User: The target is the delta subunit of a putative methyl-viologen-reducing hydrogenase from Carboxydothermus.

Target sequence: MTAKILIYQCSYCSYLTFDLLSQYKISLPDNIVLTDLPCTGTISVNMLLEAVENGFEKVFVLGGTGNDCRFLKGSQRAQKRVEEAVKILKEIGYDRATIAFYGLKPGDVDSLKNILSTI

Starting antibody Fv, with heavy (HC) and light (LC) chains each numbered sequentially: VH: QVQLVQSGAEVKKPGSSVKVSCKASGGFSNIPSINWVRQAPGQGLEWMGGILLIYGYINYAQKFQGRVTITADKSTSTAYMELSSLRSEDTAVYYCARVPVPRRYDEPGMDVWGQGTTVTVSS VL: QSVLTQPPSASGTPGQRVTISCSGSSSNIGIYAVNWYQQLPGTAPKLLIYDNNKRPSGVPDRFSGSKSGTSASLAISGLQSEDEADYYCAATSPLGTGTVFGGGIKLTVL

Backbone model:
Amino acid sequence: MTAKILIYQCSYCSYLTFDLLSQYKISLPDNIVLTDLPCTGTISVNMLLEAVENGFEKVFVLGGTGNDCRFLKGSQRAQKRVEEAVKILKEIGYDRATIAFYGLKPGDVDSLKNILSTI
Amino acid sequence: QVQLVQSGAEVKKPGSSVKVSCKASGGFSNIPSINWVRQAPGQGLEWMGGILLIYGYINYAQKFQGRVTITADKSTSTAYMELSSLRSEDTAVYYCARVPVPRRYDEPGMDVWGQGTTVTVSS
Amino acid sequence: QSVLTQPPSASGTPGQRVTISCSGSSSNIGIYAVNWYQQLPGTAPKLLIYDNNKRPSGVPDRFSGSKSGTSASLAISGLQSEDEADYYCAATSPLGTGTVFGGGIKLTVL
């Protein structure tokens, strides 16, 4: 059985990197549902918990990092909400799901490959 | 030992609202979520919504979206369900039930139920 | 209209084995844990099976549950007259804030 994975990505920060993966003929595994957001700062704790309630065992947010991210404040906000969702799952003792944030520079195919290989 | 004690029976007119309470006599400490389920006379169980008490995450059944409001007060260990714009078909017994803390290898069900609150909607 | 489909009634004789079915979809039973509830007339439902096939303390081992794909079953072996009740299947979300029920099945013990 393969874990069902939900990835929220920033259209400006990680979309280009996924497009580059496609150009190099690198495909996503079938168990990944990829969802584009114009800004990851729109992610709420409710959205992350809802994903767990919908049966996703891994919920990842790919946001921007440093001065390379056009929506850095939104990415920082998303990271805080991921941290809060993780605390909630820990407080209730639910360990069958993982919620995590990964920072990604536009065009950083190597980091994206590494993230995809470790999930 | 957790017990859920609900408020008493109510008779309501169409168009009004009802708010049913559900008190956890042993407190909320072992109750991560509370669910609300109703049963009209001679009918089956119908889920209305649920709340994750630690955060207040709420999930409503689509049928009741816009008419039902679920809340909780941690200081009194009491959950509430309010149903507005009542109709005669809302006549039912309304239950609260807890889903306990999930364990690593167990996904629990509703193992403790309140006694039920009869709501009658009539003119 | 219930989200999960159960036959409206079933019957058996004492000592026999009865199987009660529940049919759902990939959006409920396919991803959620299945629970079974027993309801005697005039009482609140009682949890009979949780996490597809597990029994709470106090439930006899003659009750068993199973799940396959988008369907679930409750089996009652050694049927007794006190097993005459309504039985509901349900699928409950991982954090316990979402549930869908079957329409219920009236079991008659002849």

Expert: All structures and binding outcomes here are computed, reflecting predicted interface quality without experimental support.

User: What does HC valine 101 to lysine do in CDR-H3?

Expert: It is predicted to improve binding, and this candidate becomes the incumbent. Valine rests against target Ile92, whereas lysine only grazes Glu91 and Ile92. HC Tyr55 gains a hydrogen bond to target Asn46, and HC Arg104 loses its backbone bond to target Arg96. A positive charge near Glu91 may help.

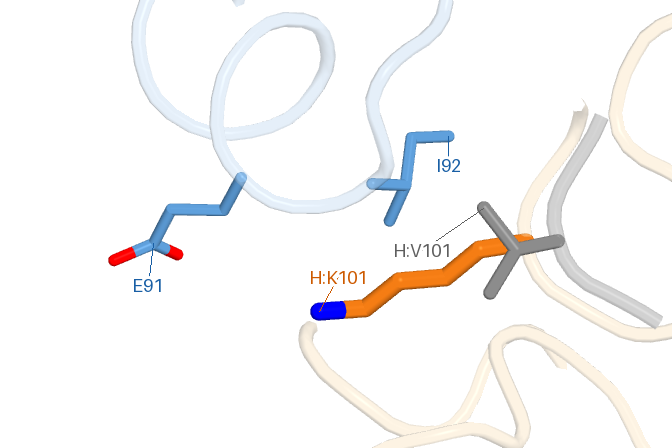
HC valine 101 to lysine beside target Glu91 and Ile92, with the old side chain gray, the new one orange and target residues blue. Each close-up shows one of several predicted models, with close polar atoms joined by dashes; the discussion ignores those that don't recur across predictions.

User: How about HC proline 32 to arginine, in CDR-H1?

Expert: Predicted binding is about the same, so the incumbent stays. Proline scarcely reaches target Ile92, while arginine lies against it and hydrogen-bonds to its backbone. Packing grows elsewhere too, but losses may offset this, including HC Tyr55's bond to target Asn46 and HC Glu107's salt bridge with target Arg96.

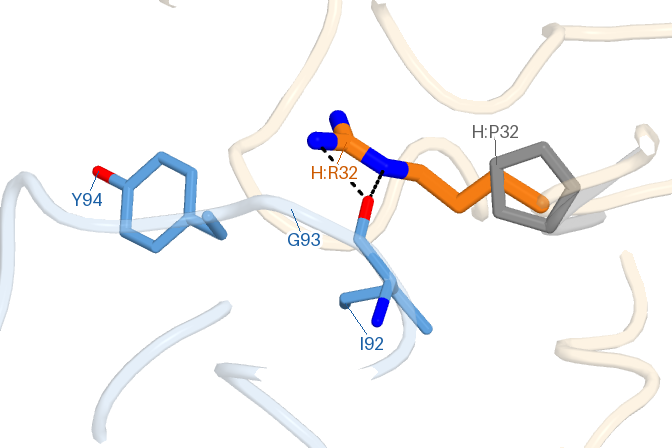
HC proline 32 to arginine, with target Ile92, Gly93 and Tyr94.

User: And HC tyrosine 57 to lysine in CDR-H2, with HC aspartate 106 to alanine in CDR-H3?

Expert: This candidate is predicted to bind far worse. Lysine keeps tyrosine's contacts with target Asn46, Leu49 and Glu50 and adds a salt bridge to Glu50, while alanine gives up aspartate's faint contact with target Arg96. The pose shifts, and hydrogen bonds from HC Tyr55 and Tyr105 disappear. That rearrangement may outweigh the salt bridge, though neither substitution can be blamed alone.

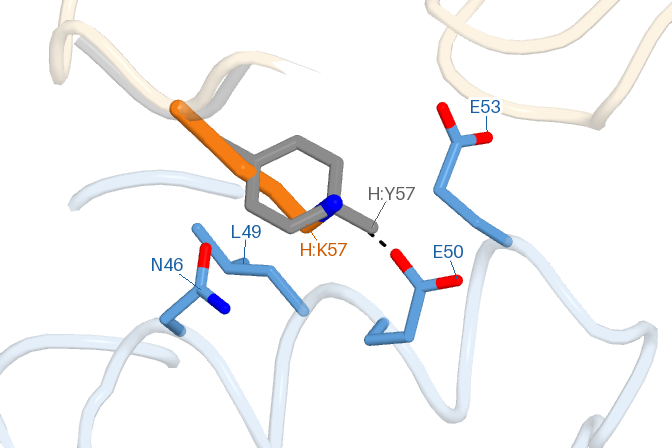
HC tyrosine 57 to lysine, with target Asn46, Leu49, Glu50 and Glu53.

User: What about LC serine 93 to asparagine, in CDR-L3?

Expert: The calculation strongly disfavors it. Serine sits against target Glu53 and hydrogen-bonds to it. With asparagine, the antibody cannot be placed reliably, so the new contacts are unknown. The larger amide may not fit where the small hydroxyl does.

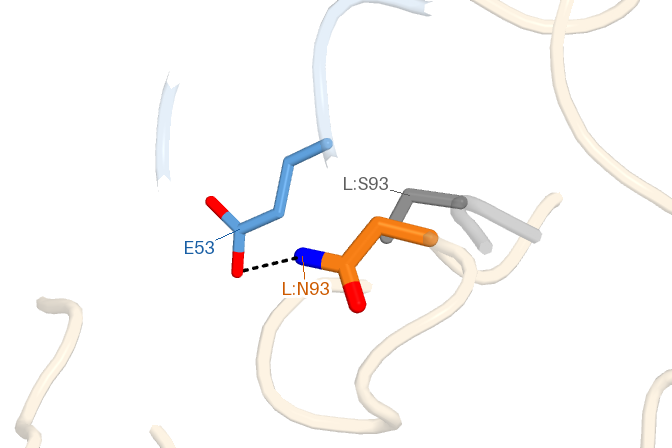
LC serine 93 to asparagine, with target Glu53.

User: What if HC glutamate 107 to proline, in CDR-H3, accompanies LC serine 93 to proline?

Expert: Together they are expected to reduce affinity greatly. HC Pro107 loses glutamate's packing and salt bridge with target Arg96, although HC Asp106 takes over the charge pairing. LC Pro93 still meets target Glu53 but lacks serine's hydrogen bond. That loss, or proline's constraint on either loop, could be responsible.

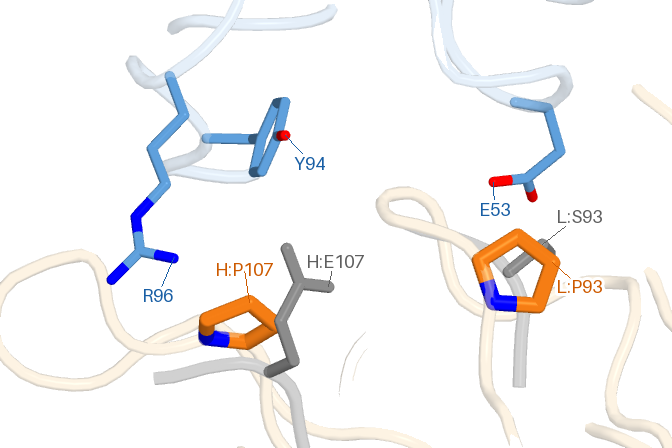
HC glutamate 107 to proline and LC serine 93 to proline, with target Glu53, Tyr94 and Arg96.

User: How does LC tyrosine 32 to threonine fare, in CDR-L1?

Expert: It is predicted to impair binding severely. Tyrosine hydrogen-bonds to the backbone of target Glu53, while threonine makes no lasting contact, probably because its hydroxyl cannot reach as far. HC Tyr55's bond to target Asn46 also goes.

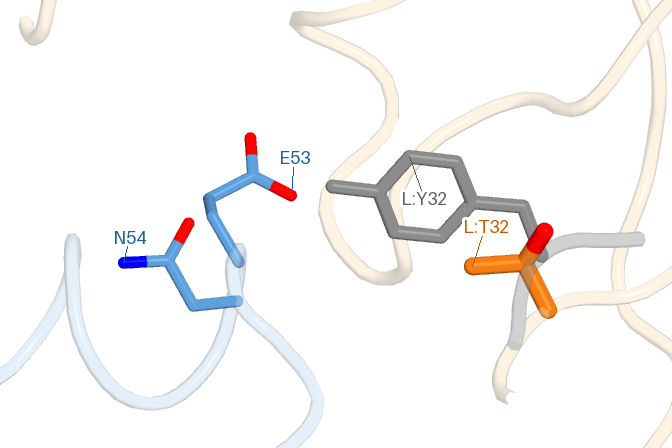
LC tyrosine 32 to threonine, with target Glu53 and Asn54.

User: And HC tyrosine 55 to asparagine in CDR-H2, plus LC glycine 96 to histidine in CDR-L3?

Expert: Far worse binding is predicted. In the incumbent, HC Tyr55 covers target Val45, Leu49 and Ile88 and bonds to Asn46, while LC Gly96 brushes target Glu53. The candidate has no dependable pose. Lost hydrophobic cover and a crowded light-chain loop are both plausible causes.

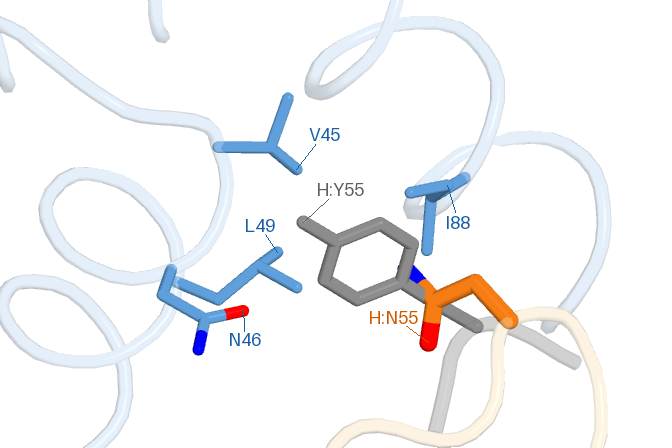
HC tyrosine 55 to asparagine, overlaid on the earlier design's pose, with target Val45, Asn46, Leu49 and Ile88.

User: What does LC glycine 96 to arginine do alone?

Expert: It is heavily disfavored by the calculation. Arginine might seem suited to target Glu53, which glycine only skims, yet no trustworthy complex emerges. The loop may need glycine's small size or its unusual backbone freedom.

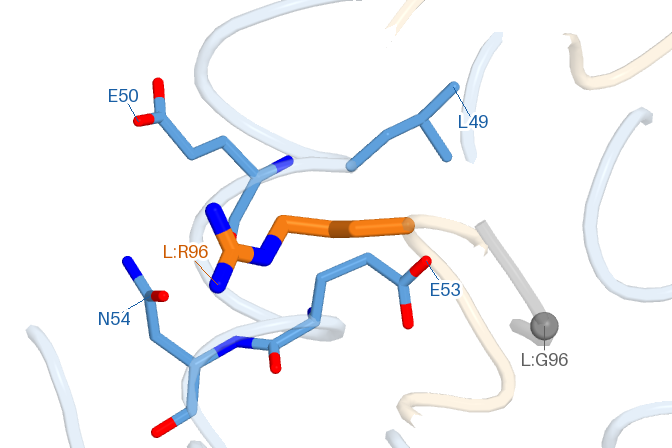
LC glycine 96 to arginine, overlaid on the earlier design's pose, with target Leu49, Glu50, Glu53 and Asn54.

User: And LC glycine 98 to isoleucine, in the same loop?

Expert: This substitution is expected to enhance affinity, and it joins HC Lys101 in the incumbent. Both glycine and isoleucine make only marginal contact with target Glu53, though HC Leu52 now settles against target Ile92. The local contacts do not explain the gain; isoleucine may steady the loop.

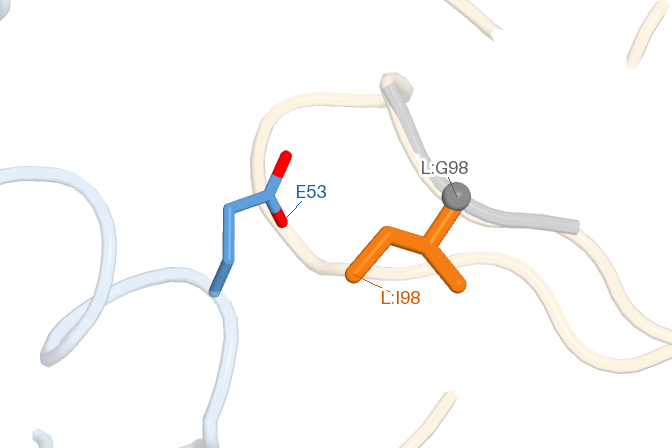
LC glycine 98 to isoleucine, with target Glu53.

User: What about HC proline 32 to arginine together with HC tyrosine 57 to leucine?

Expert: The pair is predicted to bind better, and both are carried forward. Where proline simply rests on target Ile92, arginine hydrogen-bonds to the backbones of Ile92 and Gly93 and lies against Ile92 and Tyr94. Leucine keeps tyrosine's contact with target Glu50 but releases Asn46 and Leu49. HC Tyr55 now bonds to the backbone of target Asn46, and HC Asn59 to target Glu50, while HC Glu107's salt bridge and some packing are lost.

The smaller leucine may leave its neighbors room to approach. Arginine alone makes little difference in an earlier background, but leucine never appears without it, so the credit belongs to the pair.

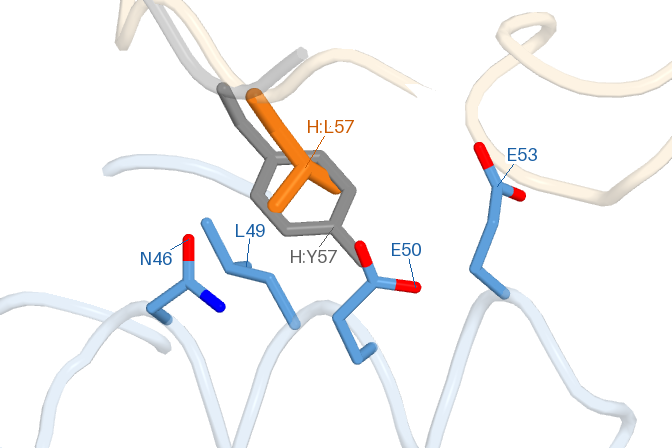
HC tyrosine 57 to leucine, with target Asn46, Leu49, Glu50 and Glu53.

User: How does HC leucine 52 to tryptophan fare, in CDR-H2?

Expert: It is expected to reduce affinity sharply. Leucine contacts target Ile92, and tryptophan extends to Leu49 and Ile88 as well. However, HC Arg32 and Tyr55 lose their hydrogen bonds to the target backbone. The bulky ring seems to gain packing by displacing its neighbors.

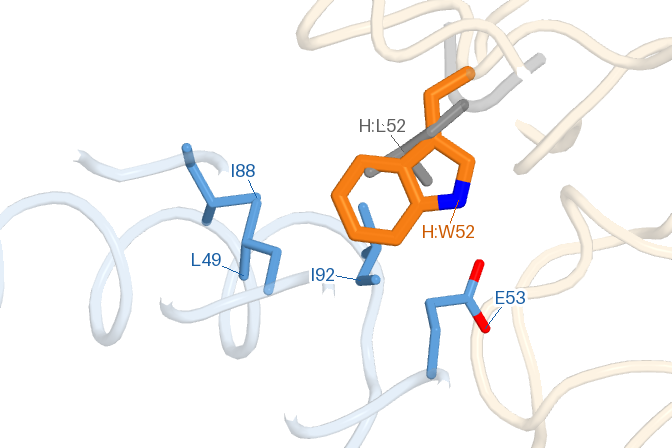
HC leucine 52 to tryptophan, with target Leu49, Glu53, Ile88 and Ile92.

User: And LC threonine 97 to tyrosine, in CDR-L3?

Expert: This candidate is predicted to bind worse. Threonine hydrogen-bonds to target Glu53 through its backbone and side chain, whereas tyrosine merely leans on it. LC Ile31 gains contact with target Asn54, but HC Leu57 and Asn59 let go of target Glu50, and HC Tyr55 loses its bond to the target backbone. Packing appears a poor replacement for hydrogen bonds to a carboxylate.

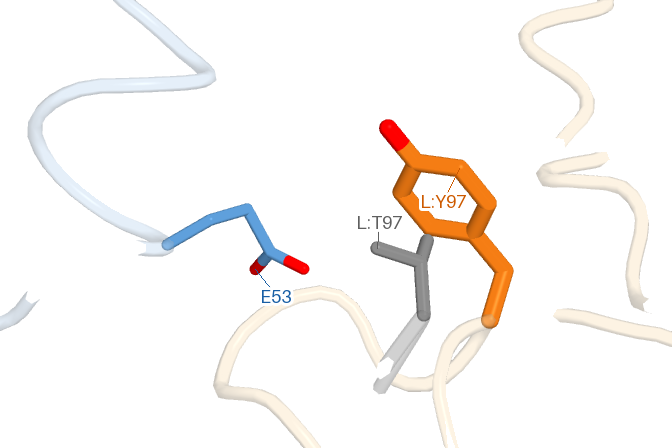
LC threonine 97 to tyrosine, with target Glu53.

User: What does HC tyrosine 55 to leucine do?

Expert: Expected affinity is essentially unchanged, and the incumbent keeps tyrosine. The ring lies across target Val45, Asn46, Leu49 and Ile88, with a hydrogen bond to the Asn46 backbone. Leucine only grazes these residues, and LC Leu95 loses contact with target Val52. The contacts do not explain this tolerance, but a smaller hydrophobic side chain may suffice.

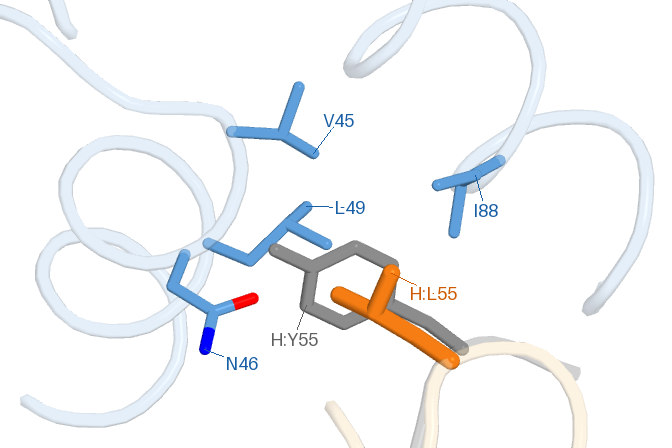
HC tyrosine 55 to leucine, with target Val45, Asn46, Leu49 and Ile88.

User: How about HC tyrosine 55 to histidine with LC glycine 96 to threonine?

Expert: The combination is predicted to impair binding greatly. No reliable pose shows what replaces tyrosine's packing and hydrogen bond, or glycine's light touch on target Glu53. Losing glycine is a reasonable suspect, since every replacement tried there accompanies a steep predicted drop, but histidine may contribute.

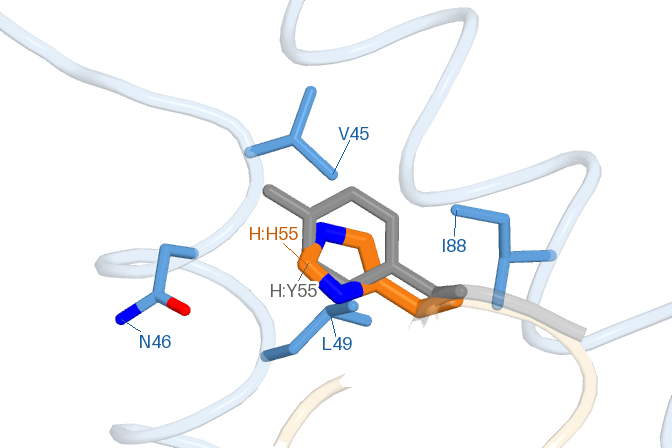
HC tyrosine 55 to histidine, overlaid on the earlier design's pose, with target Val45, Asn46, Leu49 and Ile88.

User: Which candidate ranks highest overall?

Expert: It is the incumbent carrying HC proline 32 to arginine, HC tyrosine 57 to leucine, HC valine 101 to lysine and LC glycine 98 to isoleucine. It is predicted to bind far better than the start, with a confidently modelled interface.

Its sequence: VH: QVQLVQSGAEVKKPGSSVKVSCKASGGFSNIRSINWVRQAPGQGLEWMGGILLIYGLINYAQKFQGRVTITADKSTSTAYMELSSLRSEDTAVYYCARVPKPRRYDEPGMDVWGQGTTVTVSS VL: QSVLTQPPSASGTPGQRVTISCSGSSSNIGIYAVNWYQQLPGTAPKLLIYDNNKRPSGVPDRFSGSKSGTSASLAISGLQSEDEADYYCAATSPLGTITVFGGGIKLTVL

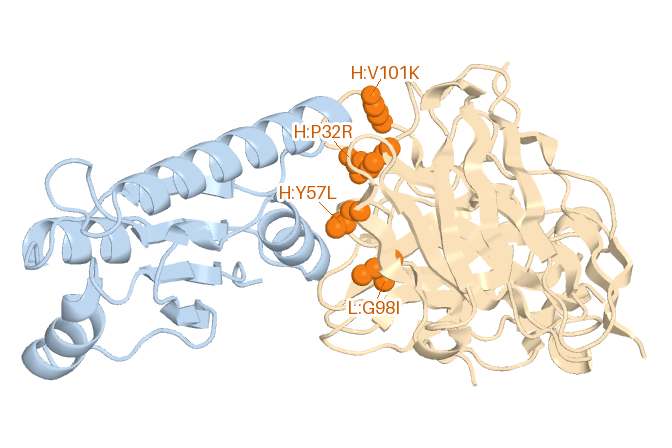
The whole final complex, with the target pale blue, the binder pale orange and side chains that differ from the start as orange spheres.

User: What does this target want from a binder?

Expert: The predictions favor well-placed hydrogen bonds around target Glu53, from small hydroxyl side chains at LC Ser93 and Thr97 and the long reach of LC Tyr32. Beside them, LC Pro94 and Leu95 supply nonpolar packing. That loop fares best with glycine at LC position 96 and isoleucine at 98.

Around target Ile92, they favor moderately sized aliphatic residues, as at HC Leu52 and Ile54, along with HC Lys101, which forms a salt bridge with target Glu91 in the final model. HC Arg32, bonding to the target backbone, is favored in combination with HC Leu57. At HC position 55, facing target Val45, Leu49 and Ile88, tyrosine or leucine serves.

The predictions argue against replacing LC Gly96, removing the hydrogen bonds to target Glu53, or putting tryptophan at HC position 52. They also suggest that an added salt bridge or extra packing is a poor trade when neighboring hydrogen bonds are lost.